Mutations in an antibody Fv directed at polyribonucleotide nucleotidyltransferase

The target is bacterial polyribonucleotide nucleotidyltransferase, possibly a single domain of it: MDFGACVEILPGTEGLLHISQIAEERIANVTDVLKEGDELAVKVIEVDKTGRIRLSRKEVLIAQKAAKS

The starting Fv, numbered sequentially along each chain, is: VH: QVQLLESGGKLVKPGGSLRLSCAASGFTFSSYSMIWIRQAPGKGLEWISYIRYDGGKKIYADSLMGRFTISRDNAKNSLYLQMNSLRTEDTAVYYCARFDVVGVSGGSSSGHYDHWGQGTLVTVSS VL: DIVMTQSPLSLPVTPGEPASISCRSSQSLENSKGITYLEWYLQKPGQSPQLLIYLLAIRASGVPDRFSGSGSGTDFTLKISRVEAEDAGVYYCMQSLQAPNTFGGGTKVEIK

A model of the two together, with the target as the first chain:
């Protein structure tokens, strides 16, 4: 996907990890950072009007970094 | 609305057997891996066993020495723990818990236990 | 198995005061991508455990922001900035890096 990745959080249940939410730094292409089969630590940030689950890896990274001070 | 209700705990003599059940509702049971955790009276939490959402992978704590078997029936939204050769040190409240994954692109996962049942007491005594 | 060790075993706290609970692991809880897999649970008197914090520092839904997690490597801390009466109970850390997931021995927080 050009704007993000579908991440399976449960069998048959996927969320959207938008390209802006993959990392703290700006990313040009999703496939530069993510490969199919990668284990990702993500957080649910929203369930939109259509029931789509929105995910963030960026928020996990920020929280972990702040907690390691 | 997620509910997990354990049942089957009772007084059993050493060497006996007992089957615990965990009834699930309010979520798609067949999508979640499940675990059993126990807590001896006045003691901490001890991980017992894990079963993958499809029943295809089971893991047991070494301390059980092969005496317990975890199983599930996704058509009945039920999780089970068969306990054999019971010992006094197996006396505990037994909890079932829902394993929540942290998100994995394409498969494997690490997770945490986001919902727990109320527990069922197993007492092993002469 | 990863051994989790908590201290103190018992922590009496005056309402409104901060509390700090320590957890140490027998090996690093960091995976190859730099993510630390540590959780905190609270078991209130007479209740089953409830998730407080996952992935080191992320509060579970409905958990007040007075709870915070920190640490790195093998050394971790749960802080309660201003303890309230409803915070009484036993706090457990847990590693989720590998199976079997293992718990610390617990820290009993008592309101004095």
């Amino acid at each position: 996907m050009d704007f993000g990745a579908c991440v399976e959080i449960l069998p048959g249940t996927e969320g959207l990890l938008h390209i802006s939410q993959i990392a703290e730094e700006r990313i040009a292409n999703v496939t530069d950072v993510l490969k199919e089969g990668d284990e990702l630590a993500v957080k649910v940030i929203e369930v939109d009007k259509t029931g789509r689950i929105r995910l963030s890896r960026k928020e996990v990274l920020i929280a972990q970094k702040a907690a390691k001070s | 609305q997620v509910q997990l209700l354990e049942s089957g705990g009772k007084l059993v003599k050493p060497g006996g057997s007992l089957r615990l059940s965990c009834a699930a509702s309010g979520f798609t049971f067949s999508s979640y891996s499940m675990i059993w955790i126990r807590q001896a009276p006045g003691k901490g939490l001890e991980w017992i066993s894990y079963i993958r959402y499809d029943g295809g992978k089971k893991i047991y704590a070494d301390s059980l020495m092969g005496r317990f078997t975890i199983s599930r029936d996704n058509a009945k939204n039920s999780l089970y723990l068969q306990m054999n050769s019971l010992r006094t040190e197996d006396t505990a409240v037994y909890y079932c818990a829902r394993f929540d994954v942290v998100g994995v692109s394409g498969g494997s996962s690490s997770g945490h236990y986001d919902h727990w049942g109320q527990g069922t007491l197993v007492t092993v005594s002469s | 198995d990863i051994v989790m060790t908590q201290s103190p075993l018992s922590l009496p706290v005056t309402p409104g005061e901060p509390a700090s609970i320590s957890c140490r692991s027998s090996q690093s809880l960091e995976n190859s991508k730099g993510i630390t897999y540590l959780e905190w649970y609270l078991q209130k008197p007479g209740q089953s455990p409830q998730l407080l914090i996952y992935l080191l520092a992320i509060r579970a839904s409905g958990v007040p922001d007075r709870f915070s997690g920190s640490g790195s490597g093998t050394d971790f801390t749960l802080k309660i900035s201003r303890v309230e009466a409803e915070d009484a109970g036993v706090y457990y850390c847990m590693q989720s890096l590998q199976a079997p997931n293992t718990f610390g021995g617990g820290t009993k927080v008592e309101i004095k």

All structures and binding changes described here are computed predictions rather than laboratory measurements.

The first step is light-chain A57->S in CDR-L2, which is predicted to make the binder inferior to the running best, here the starting design. The mutation adds a hydroxyl, but neither version has a reliably modelled position on the target, so contacts offer no explanation.

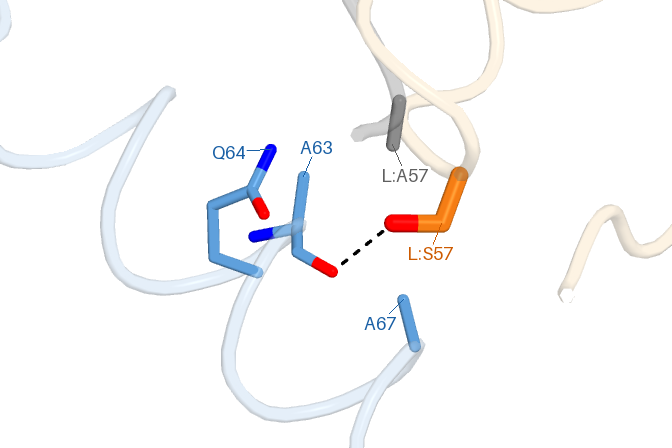
Light-chain A57->S with target A63, Q64 and A67; close-ups show old side chains in gray, new ones in orange and target residues in blue. Throughout, dashed lines are the polar contacts of just the one model drawn; a bond that most other predictions lack is treated as absent in the text.

Relative to the running best, heavy-chain Y53->A with light-chain T36->N/Y37->W/Y54->R is predicted to bind worse. Three tyrosines are replaced across CDR-H2, CDR-L1 and the framework, and the binding mode remains undefined.

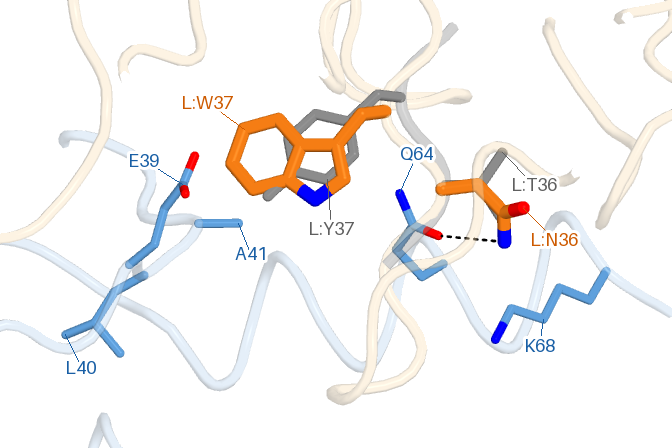
Light-chain T36->N/Y37->W with target E39, L40, A41, Q64 and K68.

Given heavy-chain S105->R in CDR-H3, the model would expect essentially unaltered binding. This added positive charge alone does not settle the Fv on the target, and it is set aside.

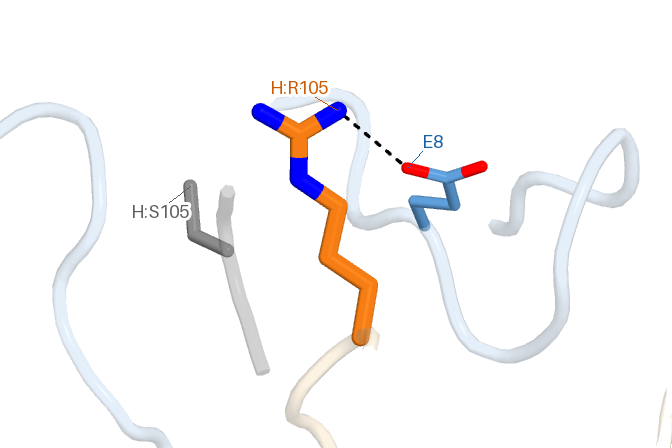
Heavy-chain S105->R with target E8, the old binder laid onto the new pose.

The neighbouring mutation, heavy-chain G106->R, is predicted to leave the binder on par with the running best. A defined arrangement does emerge, in which the arginine forms a salt bridge with target E8 and lies against L10 and P11. These plausible contacts bring no predicted advantage, and the glycine stays.

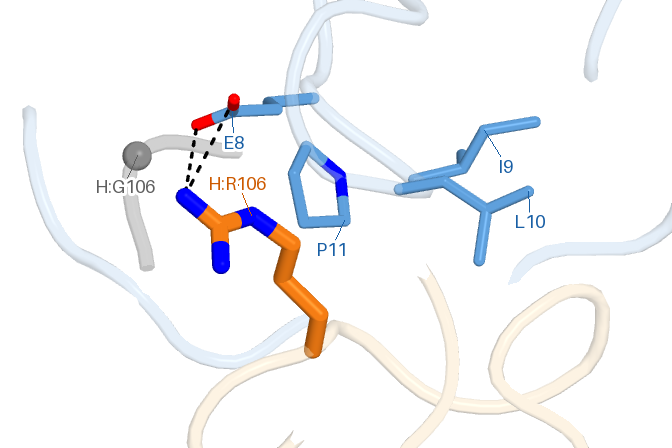
Heavy-chain G106->R with target E8, L10 and P11, the old binder laid onto the new pose.

Heavy-chain G103->P/S110->G is expected to bind worse than the running best. It stiffens CDR-H3 at one point and loosens it at another, without yielding trustworthy contacts.

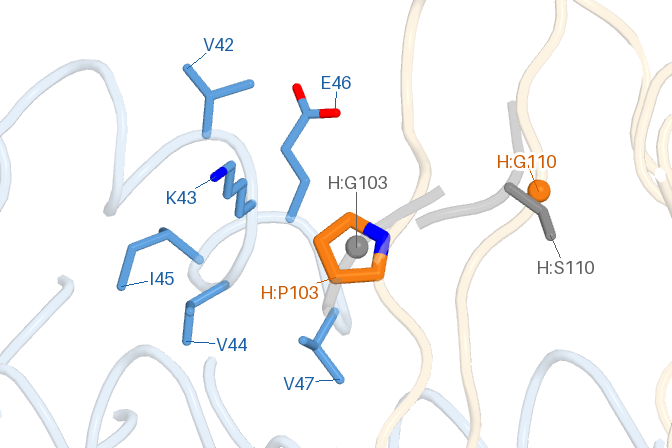
Heavy-chain G103->P/S110->G with target V42 to V47, the old binder laid onto the new pose.

With heavy-chain V102->K and light-chain I35->T/Y37->V/Y54->D, expected binding is diminished. Hydrophobic bulk is reduced in CDR-H3, CDR-L1 and the framework, but the placement is too uncertain to implicate any one site.

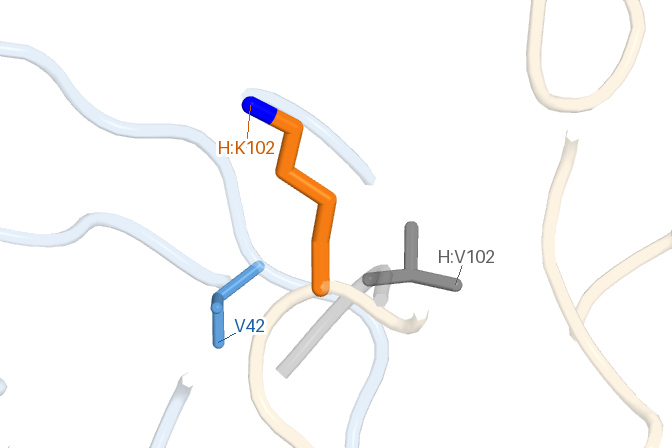
Heavy-chain V102->K with target V42.

Heavy-chain S31->K/V101->D with light-chain G34->L/L56->I gives a binder modelled as inferior to the running best. Charges enter CDR-H1 and CDR-H3 alongside aliphatic changes in CDR-L1 and CDR-L2, and again no dependable interface forms.

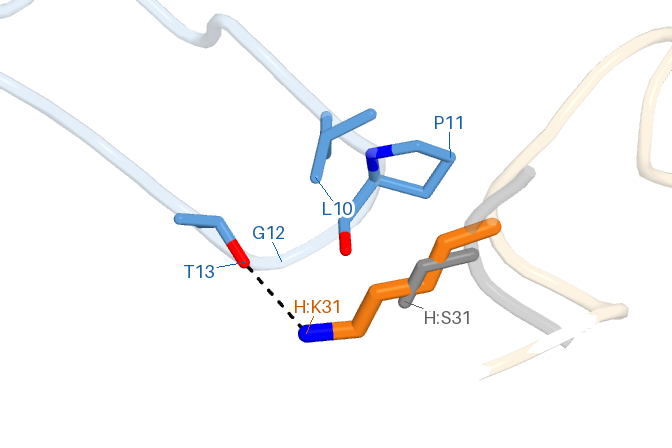
Heavy-chain S31->K with target L10, P11, G12 and T13.

Light-chain E30->Y/T36->H is predicted to bind worse than the running best. CDR-L1 loses an acid and gains two rings, with no resolved contacts to explain the result. The starting design is retained.

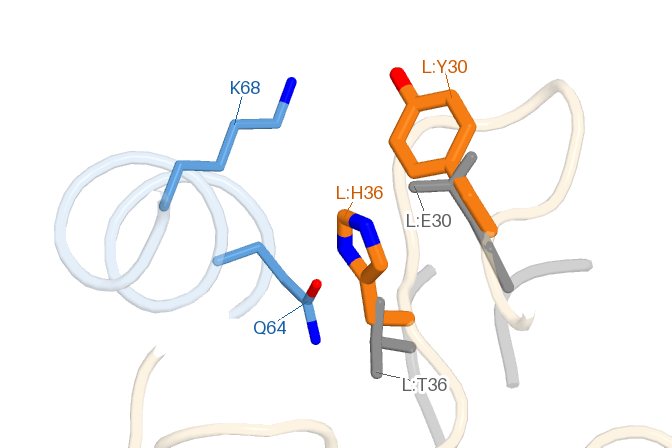
Light-chain E30->Y/T36->H with target Q64 and K68.

Given heavy-chain S31->K/V101->F/S105->R/S110->R, the model would expect improved binding, and this variant becomes the running best. The Fv now adopts a defined position. Heavy-chain K31 lies along target L10 and P11 and hydrogen-bonds to T13 and the P11 backbone, using both its aliphatic stem and its amine. Heavy-chain R110 forms a salt bridge with target E39, while F101 only grazes target I9 and R105 has no persistent partner. The new polar contacts may anchor the complex, but no single mutation can be credited: K31 also appeared in a less favorable combination, and R105 alone made little difference.

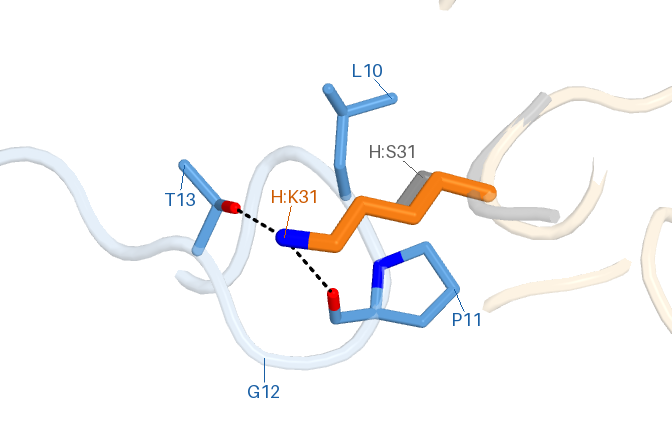
Heavy-chain S31->K with target L10, P11, G12 and T13.

Heavy-chain V102->I/G103->T/G107->Y is predicted to make the binder superior to the running best and is carried forward. Direct contacts do not account for this. Heavy-chain I102 brushes target L40 and V42 as the valine did, T103 loses the glycine's faint contact with target E8 and L40, and position 107 has no lasting contact in either form. Replacing two glycines may restrict CDR-H3 to a more useful shape.

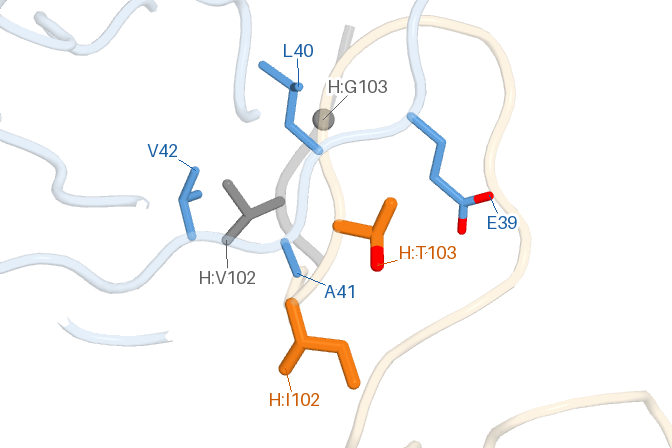
Heavy-chain V102->I/G103->T with target E39 to V42, the old binder laid onto the new pose.

Relative to the running best, heavy-chain D114->Q with light-chain G34->E is expected to bind far better, and both mutations are kept. Heavy-chain position 114, in CDR-H3, makes no steady target contact before or after, and light-chain position 34, in CDR-L1, keeps its backbone hydrogen bond to target K68. The differences lie elsewhere. Heavy-chain F101 now reaches target L55, and heavy-chain T103 hydrogen-bonds to target E39 and rests on A41, while light-chain T36 gives up a hydrogen bond to target K68. The pair seems to act indirectly, perhaps by seating CDR-H3 more closely against the target's strands and adjoining loop.

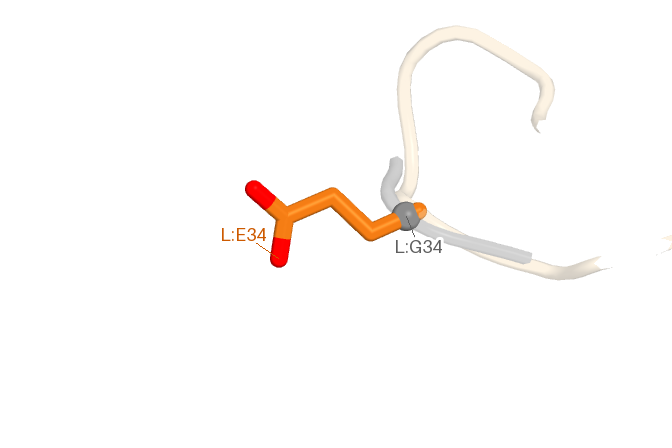
Light-chain G34->E, with no target residue close enough to draw.

Given light-chain Y54->E/A57->F, the model would expect greatly diminished binding. Beforehand, framework Y54 just reaches target K43 and A57 sits against A63 in the target's helix; afterwards the complex cannot be placed with confidence. Phenylalanine may be too large here, and since serine was also unfavorable in the first step, the site may prefer a small nonpolar group. The new glutamate could equally contribute.

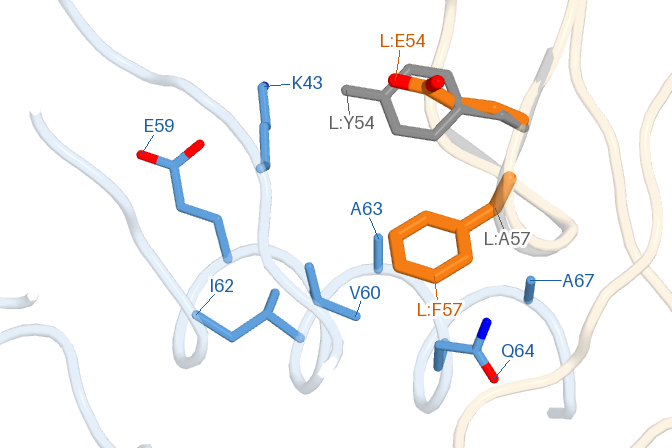
Light-chain Y54->E/A57->F with target K43, V60, A63 and Q64, the variant laid onto the earlier pose.

Heavy-chain R105->Y with light-chain I58->E is predicted to make the binder far inferior to the running best. By now heavy-chain R105 lies against target V7 and L40 and hydrogen-bonds to the K35 backbone. The tyrosine touches target V7 and G37 but loses that bond. In CDR-L2, the glutamate gains a salt bridge with target K43 but lacks the isoleucine's contact with V60, and heavy-chain F101 withdraws from target V42 and L55. An exposed ion pair apparently cannot repay these combined losses.

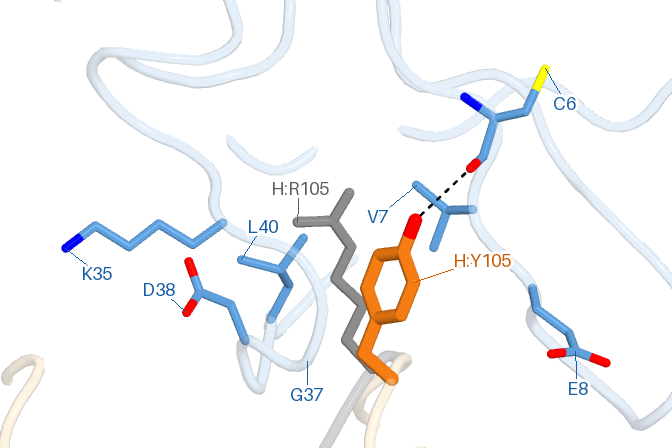
Heavy-chain R105->Y with target V7, K35, G37 and L40.

Heavy-chain R52->Y/F101->V/T103->S/V104->A is predicted to bind far worse than the running best. Position 52, in CDR-H2, has no stable target contact either way, whereas the other three mutations trim the centre of the interface. Heavy-chain F101 covered target I9, V42, V44 and L55, but valine scarcely reaches I9. Serine at 103 keeps the hydrogen bond to target E39 but loses L40. Alanine at 104 keeps the backbone bond to target L40, yet gives up packing against V7, I9, L40 and V42. Heavy-chain R105 gains contacts with target G37 to E39, and light-chain K33 loses its salt bridge with target D38. Because the hydrogen bonds at 103 and 104 survive, lost hydrophobic burial is the likeliest cause.

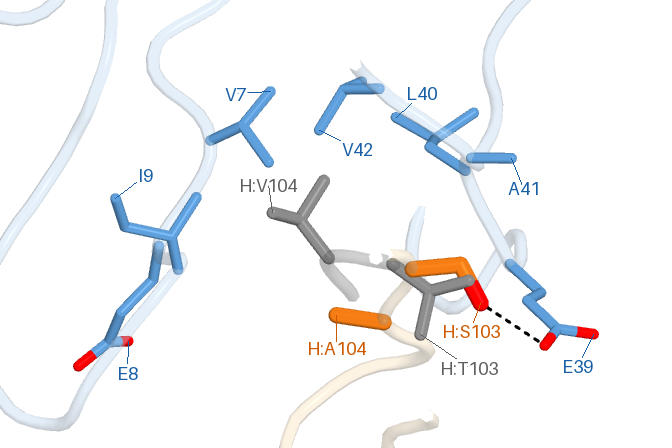
Heavy-chain T103->S/V104->A with target V7, I9 and E39 to V42.

Given heavy-chain V104->R alone, the model would expect sharply diminished binding. The arginine loses the valine's hydrophobic contacts, and its backbone pairs with target E8 instead of L40. Heavy-chain F101 also loses target V42 and L55, and heavy-chain T103 loses its bond to target E39. A long, charged side chain seems unable to occupy this nonpolar site and displaces the loop. Together with the alanine variant, this suggests that valine is suitable in both size and character.

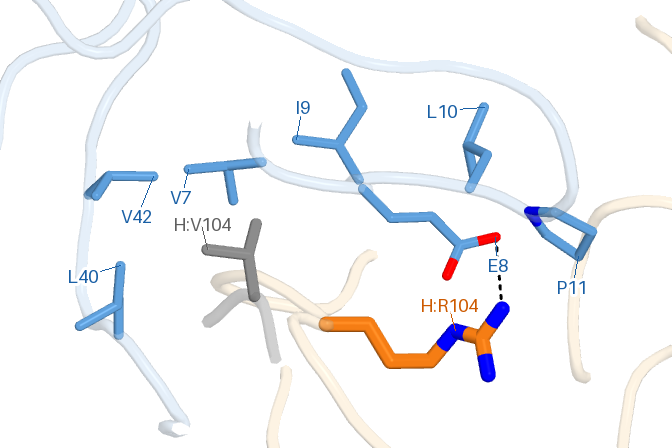
Heavy-chain V104->R with target V7, E8, I9, L40 and V42.

Heavy-chain H112->A is expected to make the binder superior to the running best and is adopted. Neither residue at this CDR-H3 position holds a contact with the target, so any benefit is probably indirect, perhaps through the loop's conformation.

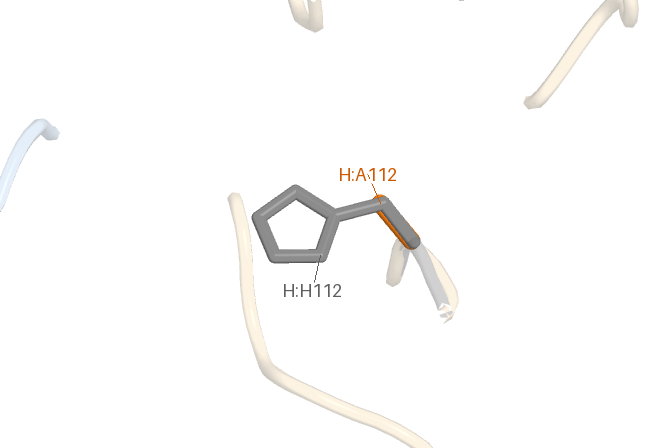
Heavy-chain H112->A, with no target residue close enough to draw.

The best design overall thus carries heavy-chain S31->K/V101->F/V102->I/G103->T/S105->R/G107->Y/S110->R/H112->A/D114->Q and light-chain G34->E. It has a confidently modelled interface and is predicted to bind far better than the starting Fv.

Its sequence is: VH: QVQLLESGGKLVKPGGSLRLSCAASGFTFSKYSMIWIRQAPGKGLEWISYIRYDGGKKIYADSLMGRFTISRDNAKNSLYLQMNSLRTEDTAVYYCARFDFITVRGYSSRGAYQHWGQGTLVTVSS VL: DIVMTQSPLSLPVTPGEPASISCRSSQSLENSKEITYLEWYLQKPGQSPQLLIYLLAIRASGVPDRFSGSGSGTDFTLKISRVEAEDAGVYYCMQSLQAPNTFGGGTKVEIK

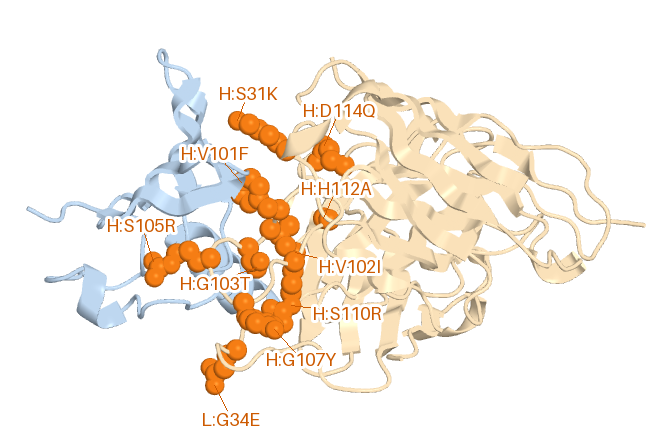
The final complex, with the target in pale blue, the binder in pale orange and side chains that differ from the start as orange spheres.

Against this target, the predictions favor a CDR-H3 that covers the hydrophobic surface of V7, I9, L40, V42, V44 and L55, using a large aromatic at heavy-chain 101 and a compact, branched aliphatic at 104. The backbones of heavy-chain I102, V104 and G106 pair with target V42, L40 and G37, respectively. Polar side chains belong around this core: heavy-chain T103 and R110 at target E39, R105 at the target K35 backbone, and K31 at target P11 and T13.

The favored light chain meets the target's helix with a small A57 against A63, hydrophobic L55 and I58 against V60, and L56 along Q64, A67 and K68. Light-chain E30 and K33 complement the charges of target K68 and D38. The predictions argue against placing charge at heavy-chain 104 and, less cleanly because those mutations came in groups, against shrinking the core side chains, enlarging light-chain 57 or trading nonpolar packing for a salt bridge.